# Side-chain substitutions in a minibinder for shikimate kinase

The target was a bacterial shikimate kinase.

Target sequence: MKSFCFIGLPHSGKSLFGRKISSIINKKYIDTDNIIKKKFNNNNLNDIILNKGEKQYLKEESKVIKHINKNNIILSTGGSAIYCKDGMNHIKNNLNCEIIYLKLSLKEFNNRLIDYNSRGIINPNNLSINNLYEERVYLYNMYKDISFDADNKVELYRKLIKYFN

Starting binder sequence: MSELERLKAELAALEKKQDAVYAVAQKNRPSMTKEEIMAGFKEALPIRLRIMSVEERIEAVKRRLRRQ

A model of the two together, with the target as the first chain:
């Protein structure tokens, strides 16, 4: 029974397409961001990040990931999960997930970031937004098994449907 | 060899270098320290910047050829 994990930048469509695919192929859907929101009784991840600080938030994110113990699932993580080495190792080795990277171009990431508050974005090395993007691209490629361009949501959905059918 | 062919060959070589950096990172990730991960990122960054530059040059050549 194969499990899958969607990773990628904020707004790459991880939750949207993770939920859609899980319904199509009849697998349980787990979203670590939703678990975090419930754990801290706050529907705004940015508030949770700002209140706890980056280091504590990443510890809590890693803890949430490592407590998942289910097979045959579709999992979506937050964009910062790739900073949680133990969490990512758990996803790959203990949950036996195929890790799917939804790639956003820098242009599209910037466009989608303008539409959302950027103050809650995890940036552990205090990099410029362009260098943070490049750091995350490197990390997603380090963990991925396969990737799909996510700049066009219609094209992404078509490719994902083909991949899972 | 045409200009477009030379640029595509350069892009393929750069993509191979990028993939090699990623492959090393994928292989070593269970044992990598934070410092080693950052070094891999810093190794990948100039390769990515050159890829973007070569891609821009390829598009410029394609546009010039369409106008002929």
């Amino acid at each position: 029974m194969k499990s899958f994990c969607f990773i990628g930048l904020p707004h790459s469509g991880k939750s949207l397409f993770g939920r859609k695919i899980s319904s199509i192929i009849n697998k349980k859907y787990i979203d670590t961001d939703n678990i975090i929101k419930k754990k801290f009784n706050n529907n705004n991840l940015n508030d949770i990040i700002l209140n706890k600080g980056e280091k504590q938030y990443l510890k809590e994110e890693s803890k949430v990931i490592k407590h998942i113990n289910k097979n045959n699932i579709i999992l979506s993580t937050g964009g910062s999960a790739i900073y949680c080495k133990d969490g990512m190792n758990h996803i790959k080795n203990n949950l036996n997930c195929e890790i799917i990277y939804l790639k956003l171009s820098l242009k599209e990431f910037n466009n989608r970031l303008i539409d959302y508050n950027s103050r809650g974005i995890i940036n552990p090395n205090n990099l410029s937004i362009n260098n943070l993007y490049e750091e995350r691209v490197y990390l997603y490629n380090m963990y991925k098994d396969i990737s799909f361009d996510a700049d066009n949501k219609v094209e992404l959905y078509r490719k994902l449907i083909k991949y899972f059918n | 060899m045409s200009e477009l062919e030379r640029l595509k060959a350069e892009l393929a070589a750069l993509e191979k270098k990028q993939d090699a950096v990623y492959a090393v990172a994928q292989k070593n990730r269970p044992s990598m320290t934070k410092e080693e991960i950052m070094a891999g990122f810093k190794e990948a960054l100039p390769i990515r910047l050159r890829i973007m530059s070569v891609e821009e040059r390829i598009e410029a050549v394609k546009r010039r050829l369409r106008r002929q």

Every structure and effect described here was computed from a model of the complex, and none was measured.

## The end of helix 1 and the face of helix 2

In trial 1, with Arg29→Lys and Met52→Gln, the binder's predicted association with the target improved. Lys29, late in helix 1, still packed against target Met142 and Tyr143, but lacked arginine's hydrogen bond to the Met142 backbone. On helix 2, methionine had made no steady contact, whereas the amide of Gln52 hydrogen-bonded to target Glu134. That bond may explain the gain, although neither substitution was tested alone. Both were carried forward in the parent sequence, the design on which further trials were built.

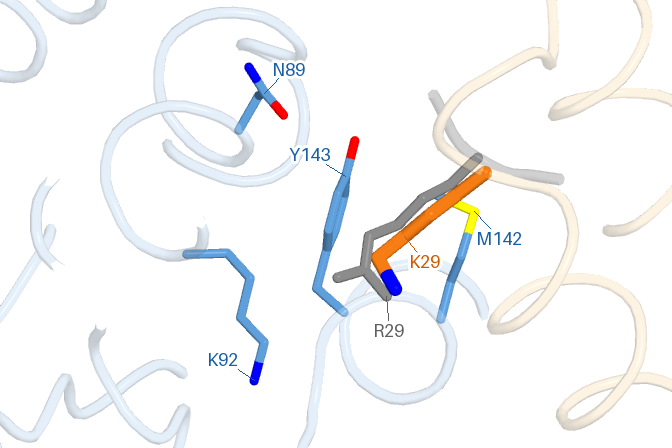
Arg29→Lys near target Asn89, Lys92, Met142 and Tyr143, with the old side chain gray, the new one orange and target residues blue. The close-ups each come from a single predicted structure, whose polar contacts are dashed; a bond that most other predictions lack is treated as absent in the text.

In trial 2, the binder bearing Val21→Ile and Phe41→Thr was predicted to engage the target less tightly than the parent sequence. Ile21 packed against target Tyr138, which valine had only grazed. On helix 2, however, Phe41 had spanned target Leu127, Glu134, Glu135 and Tyr138, and the small, polar threonine reached only the glutamates. The Gln52 hydrogen bond also disappeared. The parent was retained.

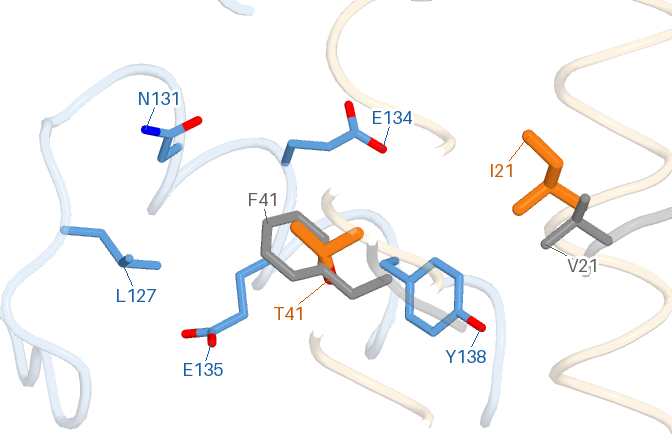
Phe41→Thr and Val21→Ile, with target Leu127, Glu134, Glu135 and Tyr138.

Trial 3, Lys29→Leu with Ile37→Leu, amounted to a large loss in predicted binding. Leu29 kept lysine's packing partners and added a backbone hydrogen bond to target Lys85. Leu37, on helix 2, left target Met142 for Tyr138 and Leu139, while binder Ala25 lost touch with Tyr138. The differently branched side chain may have altered how the helices sat.

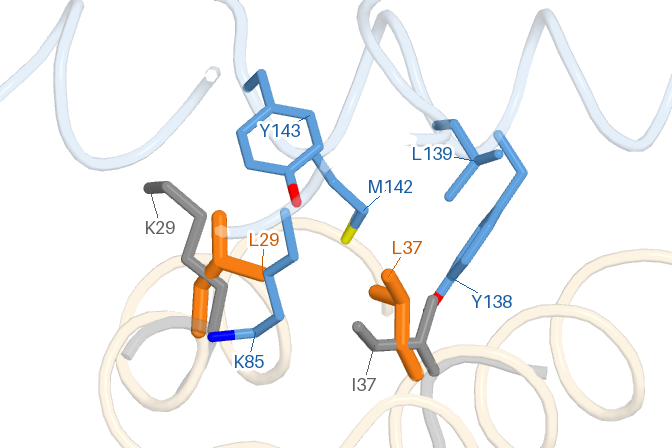
Ile37→Leu and Lys29→Leu, with target Lys85, Tyr138, Leu139, Met142 and Tyr143.

In trial 4, Ala25→Val with Leu45→Ala was judged very unfavorable for predicted binding. No reliable bound arrangement emerged. In the parent, Ala25 of helix 1 lay against target Tyr138 and Met142, and Leu45 of helix 2 against Glu134. Crowding at the first site or lost packing at the second could have been responsible.

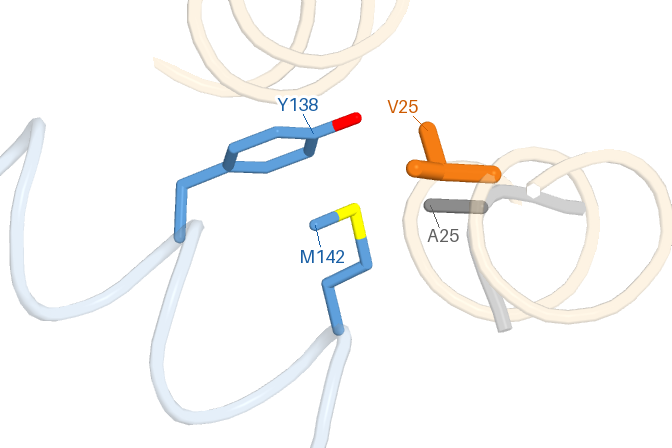
Ala25→Val, laid onto the earlier design's pose, beside target Tyr138 and Met142.

## Polar side chains around target Met142

Compared with the parent sequence, Lys29→Arg with Met38→Arg in trial 5 was predicted to bind about equally well. Arg29 regained its hydrogen bond to the target Met142 backbone, but put positive charge near target Lys92. Arg38 hydrogen-bonded to target Asn125, which methionine had scarcely reached. Repulsion may have offset the new bonds, and neither substitution was kept.

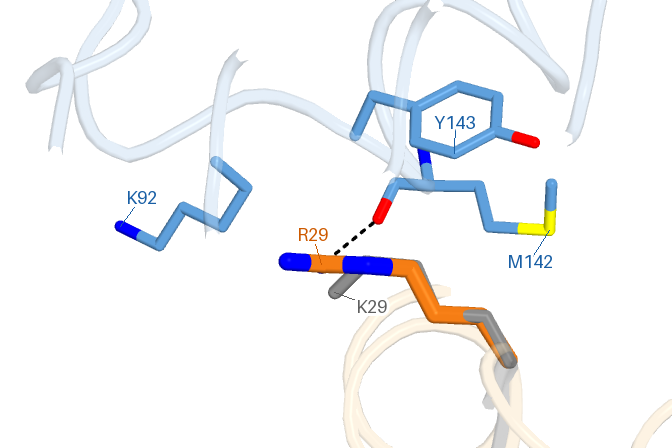
Lys29→Arg, with target Lys92, Met142 and Tyr143.

With Gln26→Arg and Ala44→Glu in trial 6, the modelled association deteriorated. Gln26, on helix 1, had hydrogen-bonded to the target Asn141 backbone and packed on Met142. Arginine did both and also bonded to the Met142 backbone, but approached the like charge of target Lys144. Glu44 packed against target Tyr138 more than alanine had, while binder Ala25 lost that contact. Repulsion and disturbed packing were both plausible causes.

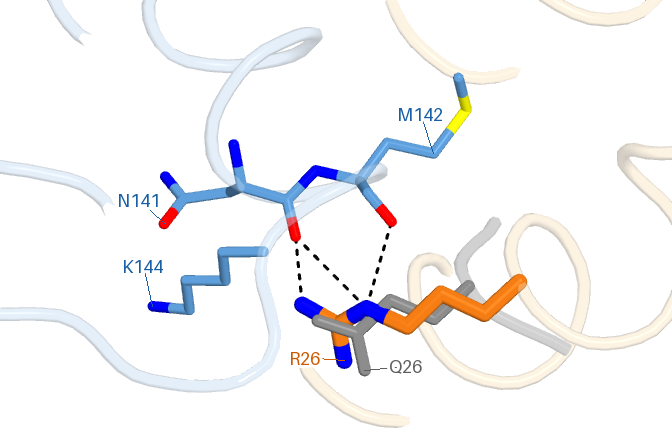
Gln26→Arg, with target Asn141, Met142 and Lys144.

## The surface around target Tyr138

The binder of trial 7, bearing Tyr22→Pro and Phe41→Met, was predicted to engage the target far less tightly than its parent. The model could not place it with confidence. Tyr22 had packed on target Tyr138 and Asn141, so both aromatic rings flanking Tyr138 were removed together. Proline, which lacks a backbone amide hydrogen, may also have distorted helix 1.

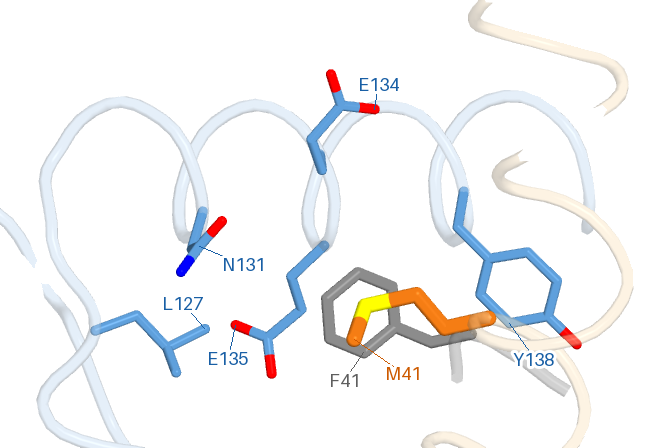
Phe41→Met, with target Leu127, Glu134, Glu135 and Tyr138.

Trial 8 paired Ala25→Tyr with Gln26→Lys and represented a severe loss in computed binding. Again the placement was too uncertain to yield contacts. A large ring may not have fitted where alanine met target Tyr138 and Met142, and lysine could have been repelled by target Lys144.

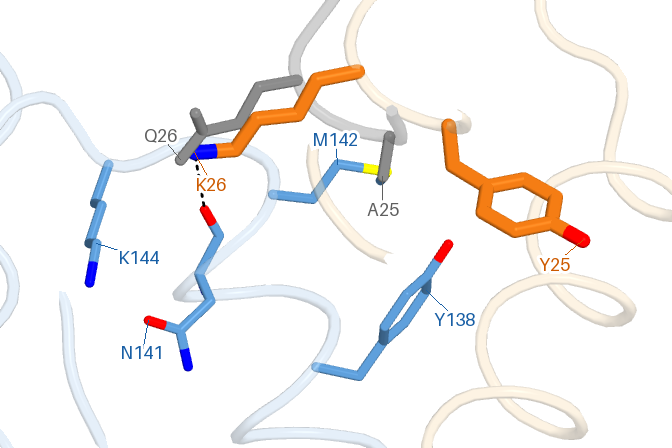
Gln26→Lys and Ala25→Tyr, with target Tyr138, Asn141, Met142 and Lys144.

In trial 9, Ala25→Gln with Ile37→Val counted heavily against predicted binding. No trustworthy complex was obtained. Both original residues had packed on target Met142, so a longer, polar side chain on one side and a shorter one on the other may have spoiled that nonpolar fit.

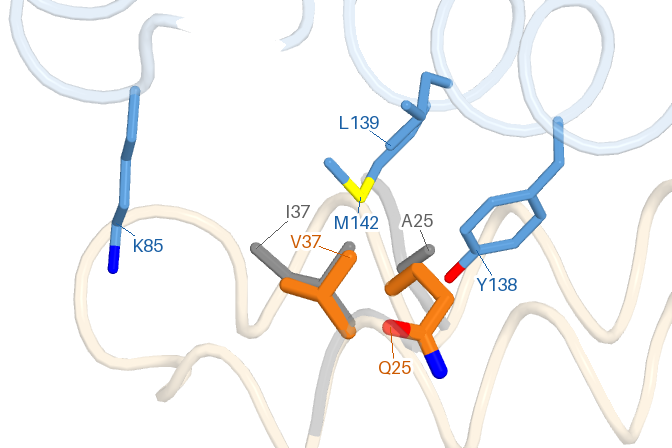
Ala25→Gln and Ile37→Val, with target Lys85, Tyr138, Leu139 and Met142.

## The binder loop and its flanking helices

Relative to the parent sequence, Met32→Asn with Leu45→Phe in trial 10 was expected to bind far worse. Asn32, in the loop, preserved the backbone hydrogen bond to target Lys85, and Phe45 packed on target Glu134 as leucine had. Binder Phe41 lost contact with target Leu127, but these small shifts did not explain so large a decline.

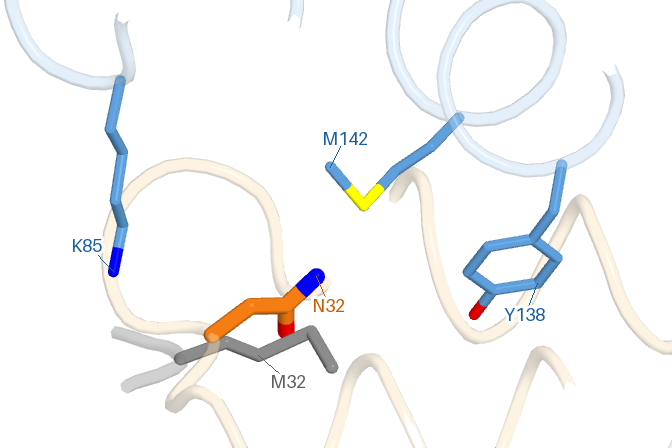
Met32→Asn, with target Lys85, Tyr138 and Met142.

With Gln26→Asp and Lys29→Trp in trial 11, the predicted association weakened. Tryptophan's broad ring extended the packing at position 29 from target Met142 and Tyr143 to Lys85 and Asn89. Aspartate, however, hardly reached target Asn141 or Met142, and glutamine's hydrogen bond was gone. A carboxylate cannot normally donate a hydrogen bond to a backbone carbonyl, which may have made it a poor replacement.

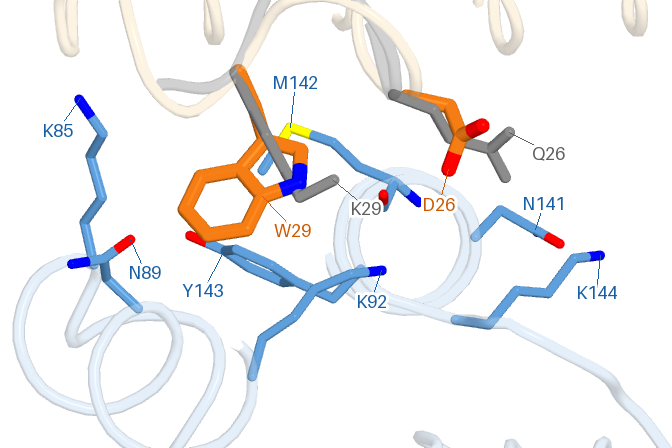
Lys29→Trp and Gln26→Asp, with target Lys85, Asn89, Asn141, Met142 and Tyr143.

## Target Glu134 and the neighboring Tyr138

In trial 12, the binder bearing Arg48→Glu and Gln52→Lys was predicted to hold the target much less tightly than the parent sequence. Its position could not be established. On helix 2, Arg48 had formed a salt bridge with target Glu134, supported by the Gln52 hydrogen bond. Reversing that charge probably introduced repulsion for which Lys52 could not compensate.

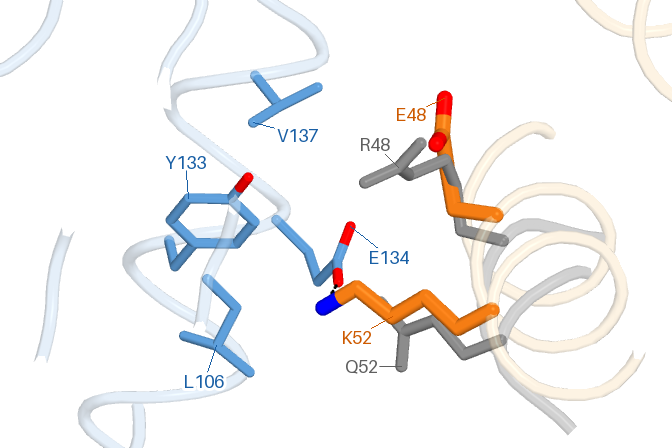
Arg48→Glu and Gln52→Lys, with target Leu106, Tyr133, Glu134 and Val137.

Trial 13, Ala25→Leu with Phe41→Tyr, was a major setback for modelled binding. It too lacked a dependable bound structure. Both substitutions added bulk against target Tyr138, and either leucine's larger side chain or tyrosine's hydroxyl may have been difficult to accommodate.

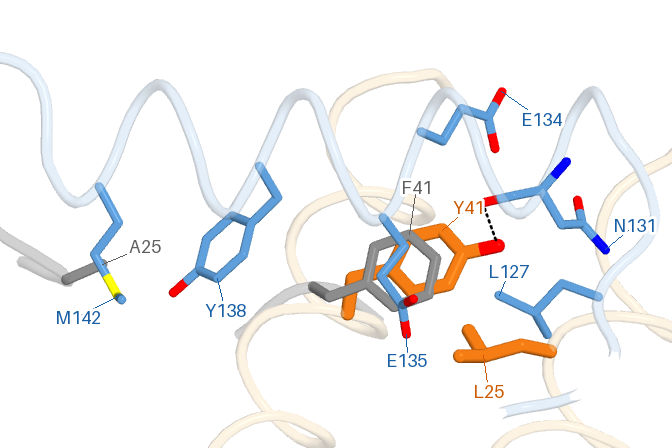
Phe41→Tyr and Ala25→Leu, with target Leu127, Glu134, Glu135, Tyr138 and Met142.

## The patch between target Lys85 and Met142

In trial 14, Gln26→Ser with Lys29→Trp was judged favorable for predicted binding. Ser26 hydrogen-bonded to the target Met142 backbone, replacing glutamine's bond to Asn141. Trp29 added packing on target Lys85 and Asn89 to that on Met142 and Tyr143. New hydrogen bonds joined the backbones of binder Trp29 and Pro30 to target Lys85, and that of binder Ile37 to target Tyr138.

This variant differed from trial 11 only at position 26, so serine was preferred to aspartate alongside Trp29, perhaps because its neutral hydroxyl could donate a hydrogen bond. Both substitutions entered the parent sequence.

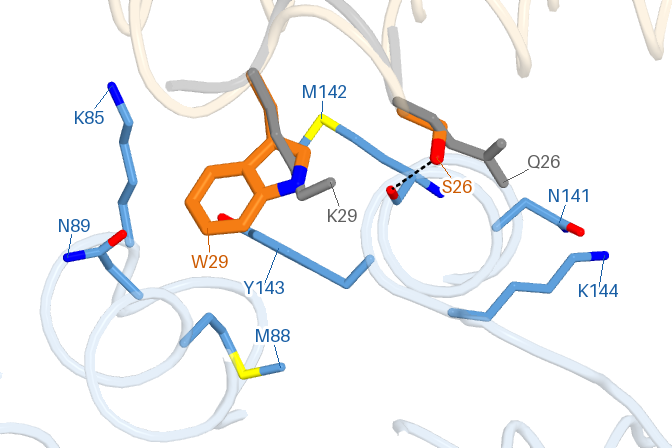
Lys29→Trp and Gln26→Ser, with target Lys85, Asn89, Asn141, Met142 and Tyr143.

## Packing along helix 2

Against the new parent, Val21→Ile with Phe41→Val in trial 15 was predicted to bind about as well. Val41 gave up target Leu127 and Glu134 but kept Glu135 and Tyr138, and Ile21 again added packing on Tyr138. A ring at position 41 was thus dispensable in this setting, possibly because isoleucine compensated. The parent stayed unchanged.

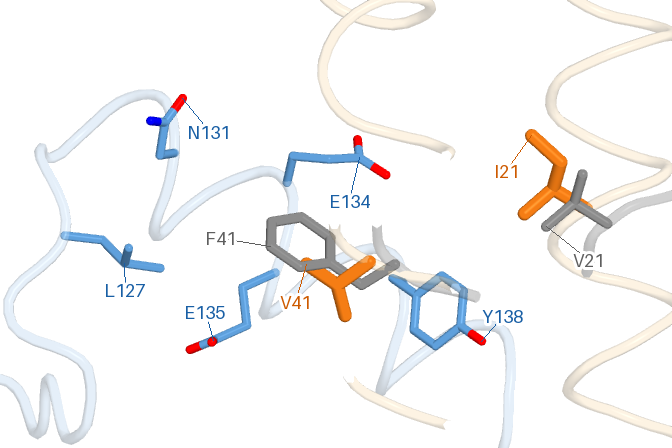
Phe41→Val and Val21→Ile, with target Leu127, Glu134, Glu135 and Tyr138.

With Ile37→Pro and Leu45→Phe in trial 16, the computed association deteriorated sharply. Pro37 kept isoleucine's contacts, and Phe45 reached target Asn131 as well as Glu134. Yet binder Trp29 and Pro30 lost their hold on target Lys85, perhaps because proline reshaped the nearby loop. Phe45 was also suspect, having featured in trial 10.

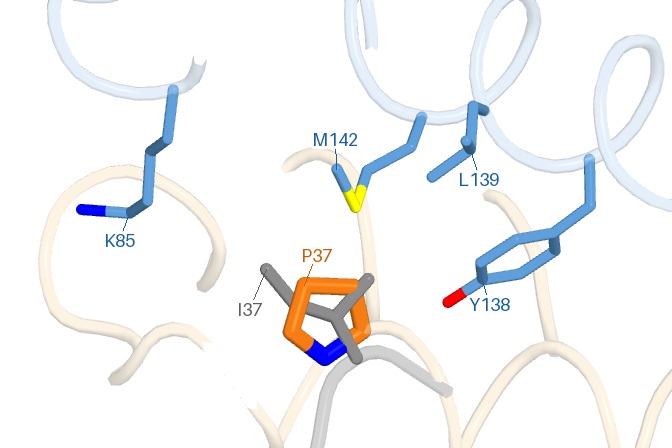
Ile37→Pro, with target Lys85, Tyr138, Leu139 and Met142.

The binder bearing Lys8→Gln and Phe41→Thr in trial 17 was expected to engage the target less tightly than the parent sequence. Position 8, on helix 1, made no steady target contact with either residue. Thr41 touched target Glu135 and Tyr138, just as valine had, so contacts alone did not separate the two. Threonine's polarity may have suited this site poorly, consistent with trial 2.

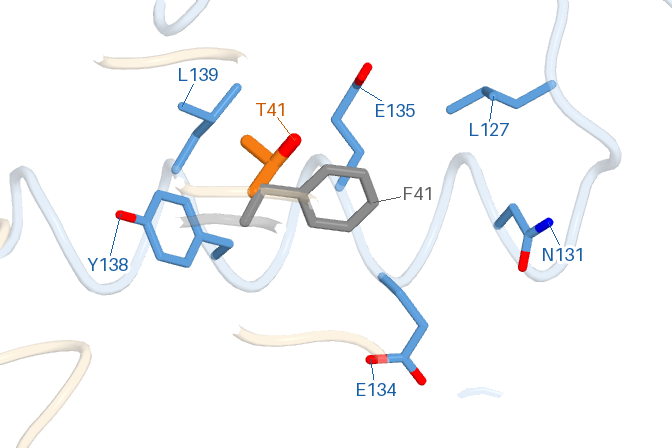
Phe41→Thr, with target Leu127, Glu134, Glu135, Tyr138 and Leu139.

Trial 18, Ala25→Tyr with Arg48→Tyr, brought a large loss in predicted binding. Tyr25 touched target Met142 but no longer Tyr138. Tyr48 packed on target Glu134 and Val137 but could not form a salt bridge, and the Gln52 hydrogen bond vanished too. Nonpolar contact seemed a poor exchange for these polar interactions, though the bulk at position 25 may also have contributed.

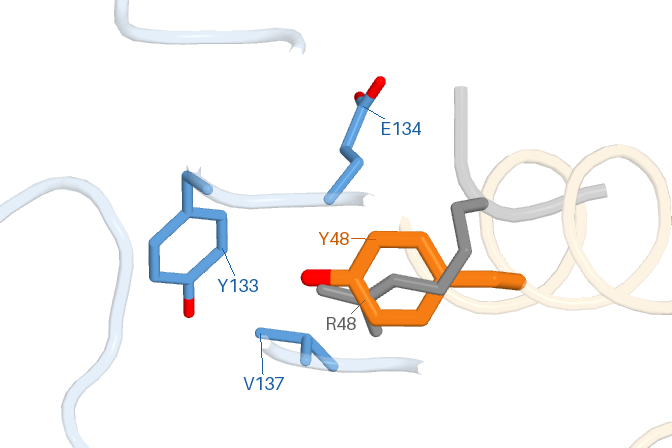
Arg48→Tyr, with target Tyr133, Glu134 and Val137.

In trial 19, Tyr22→His with Ile37→Trp was rated strongly detrimental to predicted binding. His22 retained contact with target Tyr138 and Asn141, using a smaller, more polar ring. Trp37 packed on target Lys85 as well as Met142, but lost the backbone hydrogen bond to Tyr138. It may have been too large for the place isoleucine had filled.

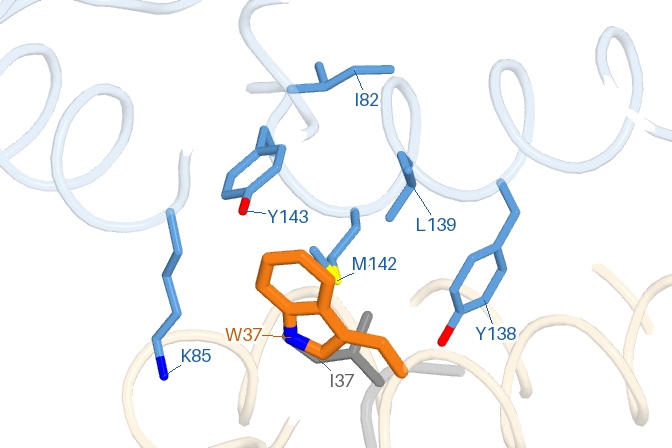
Ile37→Trp, with target Lys85, Tyr138, Leu139, Met142 and Tyr143.

## What the target favored

The best design came from trial 14. It differed from the start by Gln26→Ser, Arg29→Trp and Met52→Gln, had a confidently modelled interface, and was predicted to bind far better.

Final binder sequence: MSELERLKAELAALEKKQDAVYAVASKNWPSMTKEEIMAGFKEALPIRLRIQSVEERIEAVKRRLRRQ

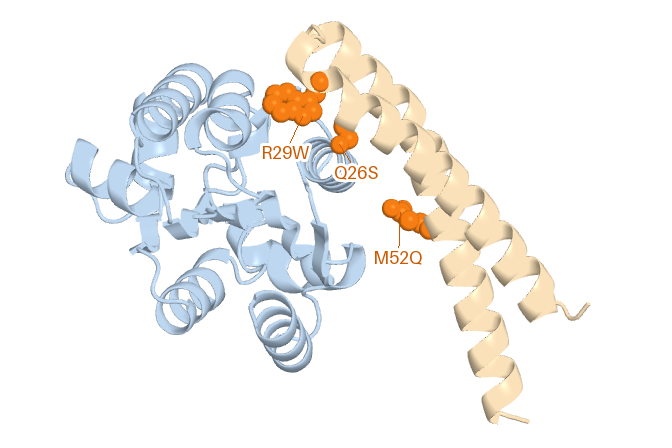
The final complex, with the target pale blue, the binder pale orange and side chains differing from the start as orange spheres.

Because substitutions came in pairs, most individual preferences remained inferences. Around target Tyr138 and Met142, the predictions favored a close fit from binder Tyr22, a small Ala25, Ile37 and a nonpolar residue at 41, either phenylalanine or, alongside Ile21, valine. Toward target Lys85, they favored the broad ring of Trp29 paired with the small hydrogen-bond donor Ser26, together with backbone bonds from binder residues 29, 30 and 32. At target Glu134, they favored Leu45 for packing, Arg48 for a salt bridge and Gln52 for a hydrogen bond.

The predictions argued against enlarging Ala25, replacing Ile37 or Leu45, placing proline in the helices at 22 or 37, using threonine at 41, putting a charge at 26, and removing the positive charge that faced target Glu134.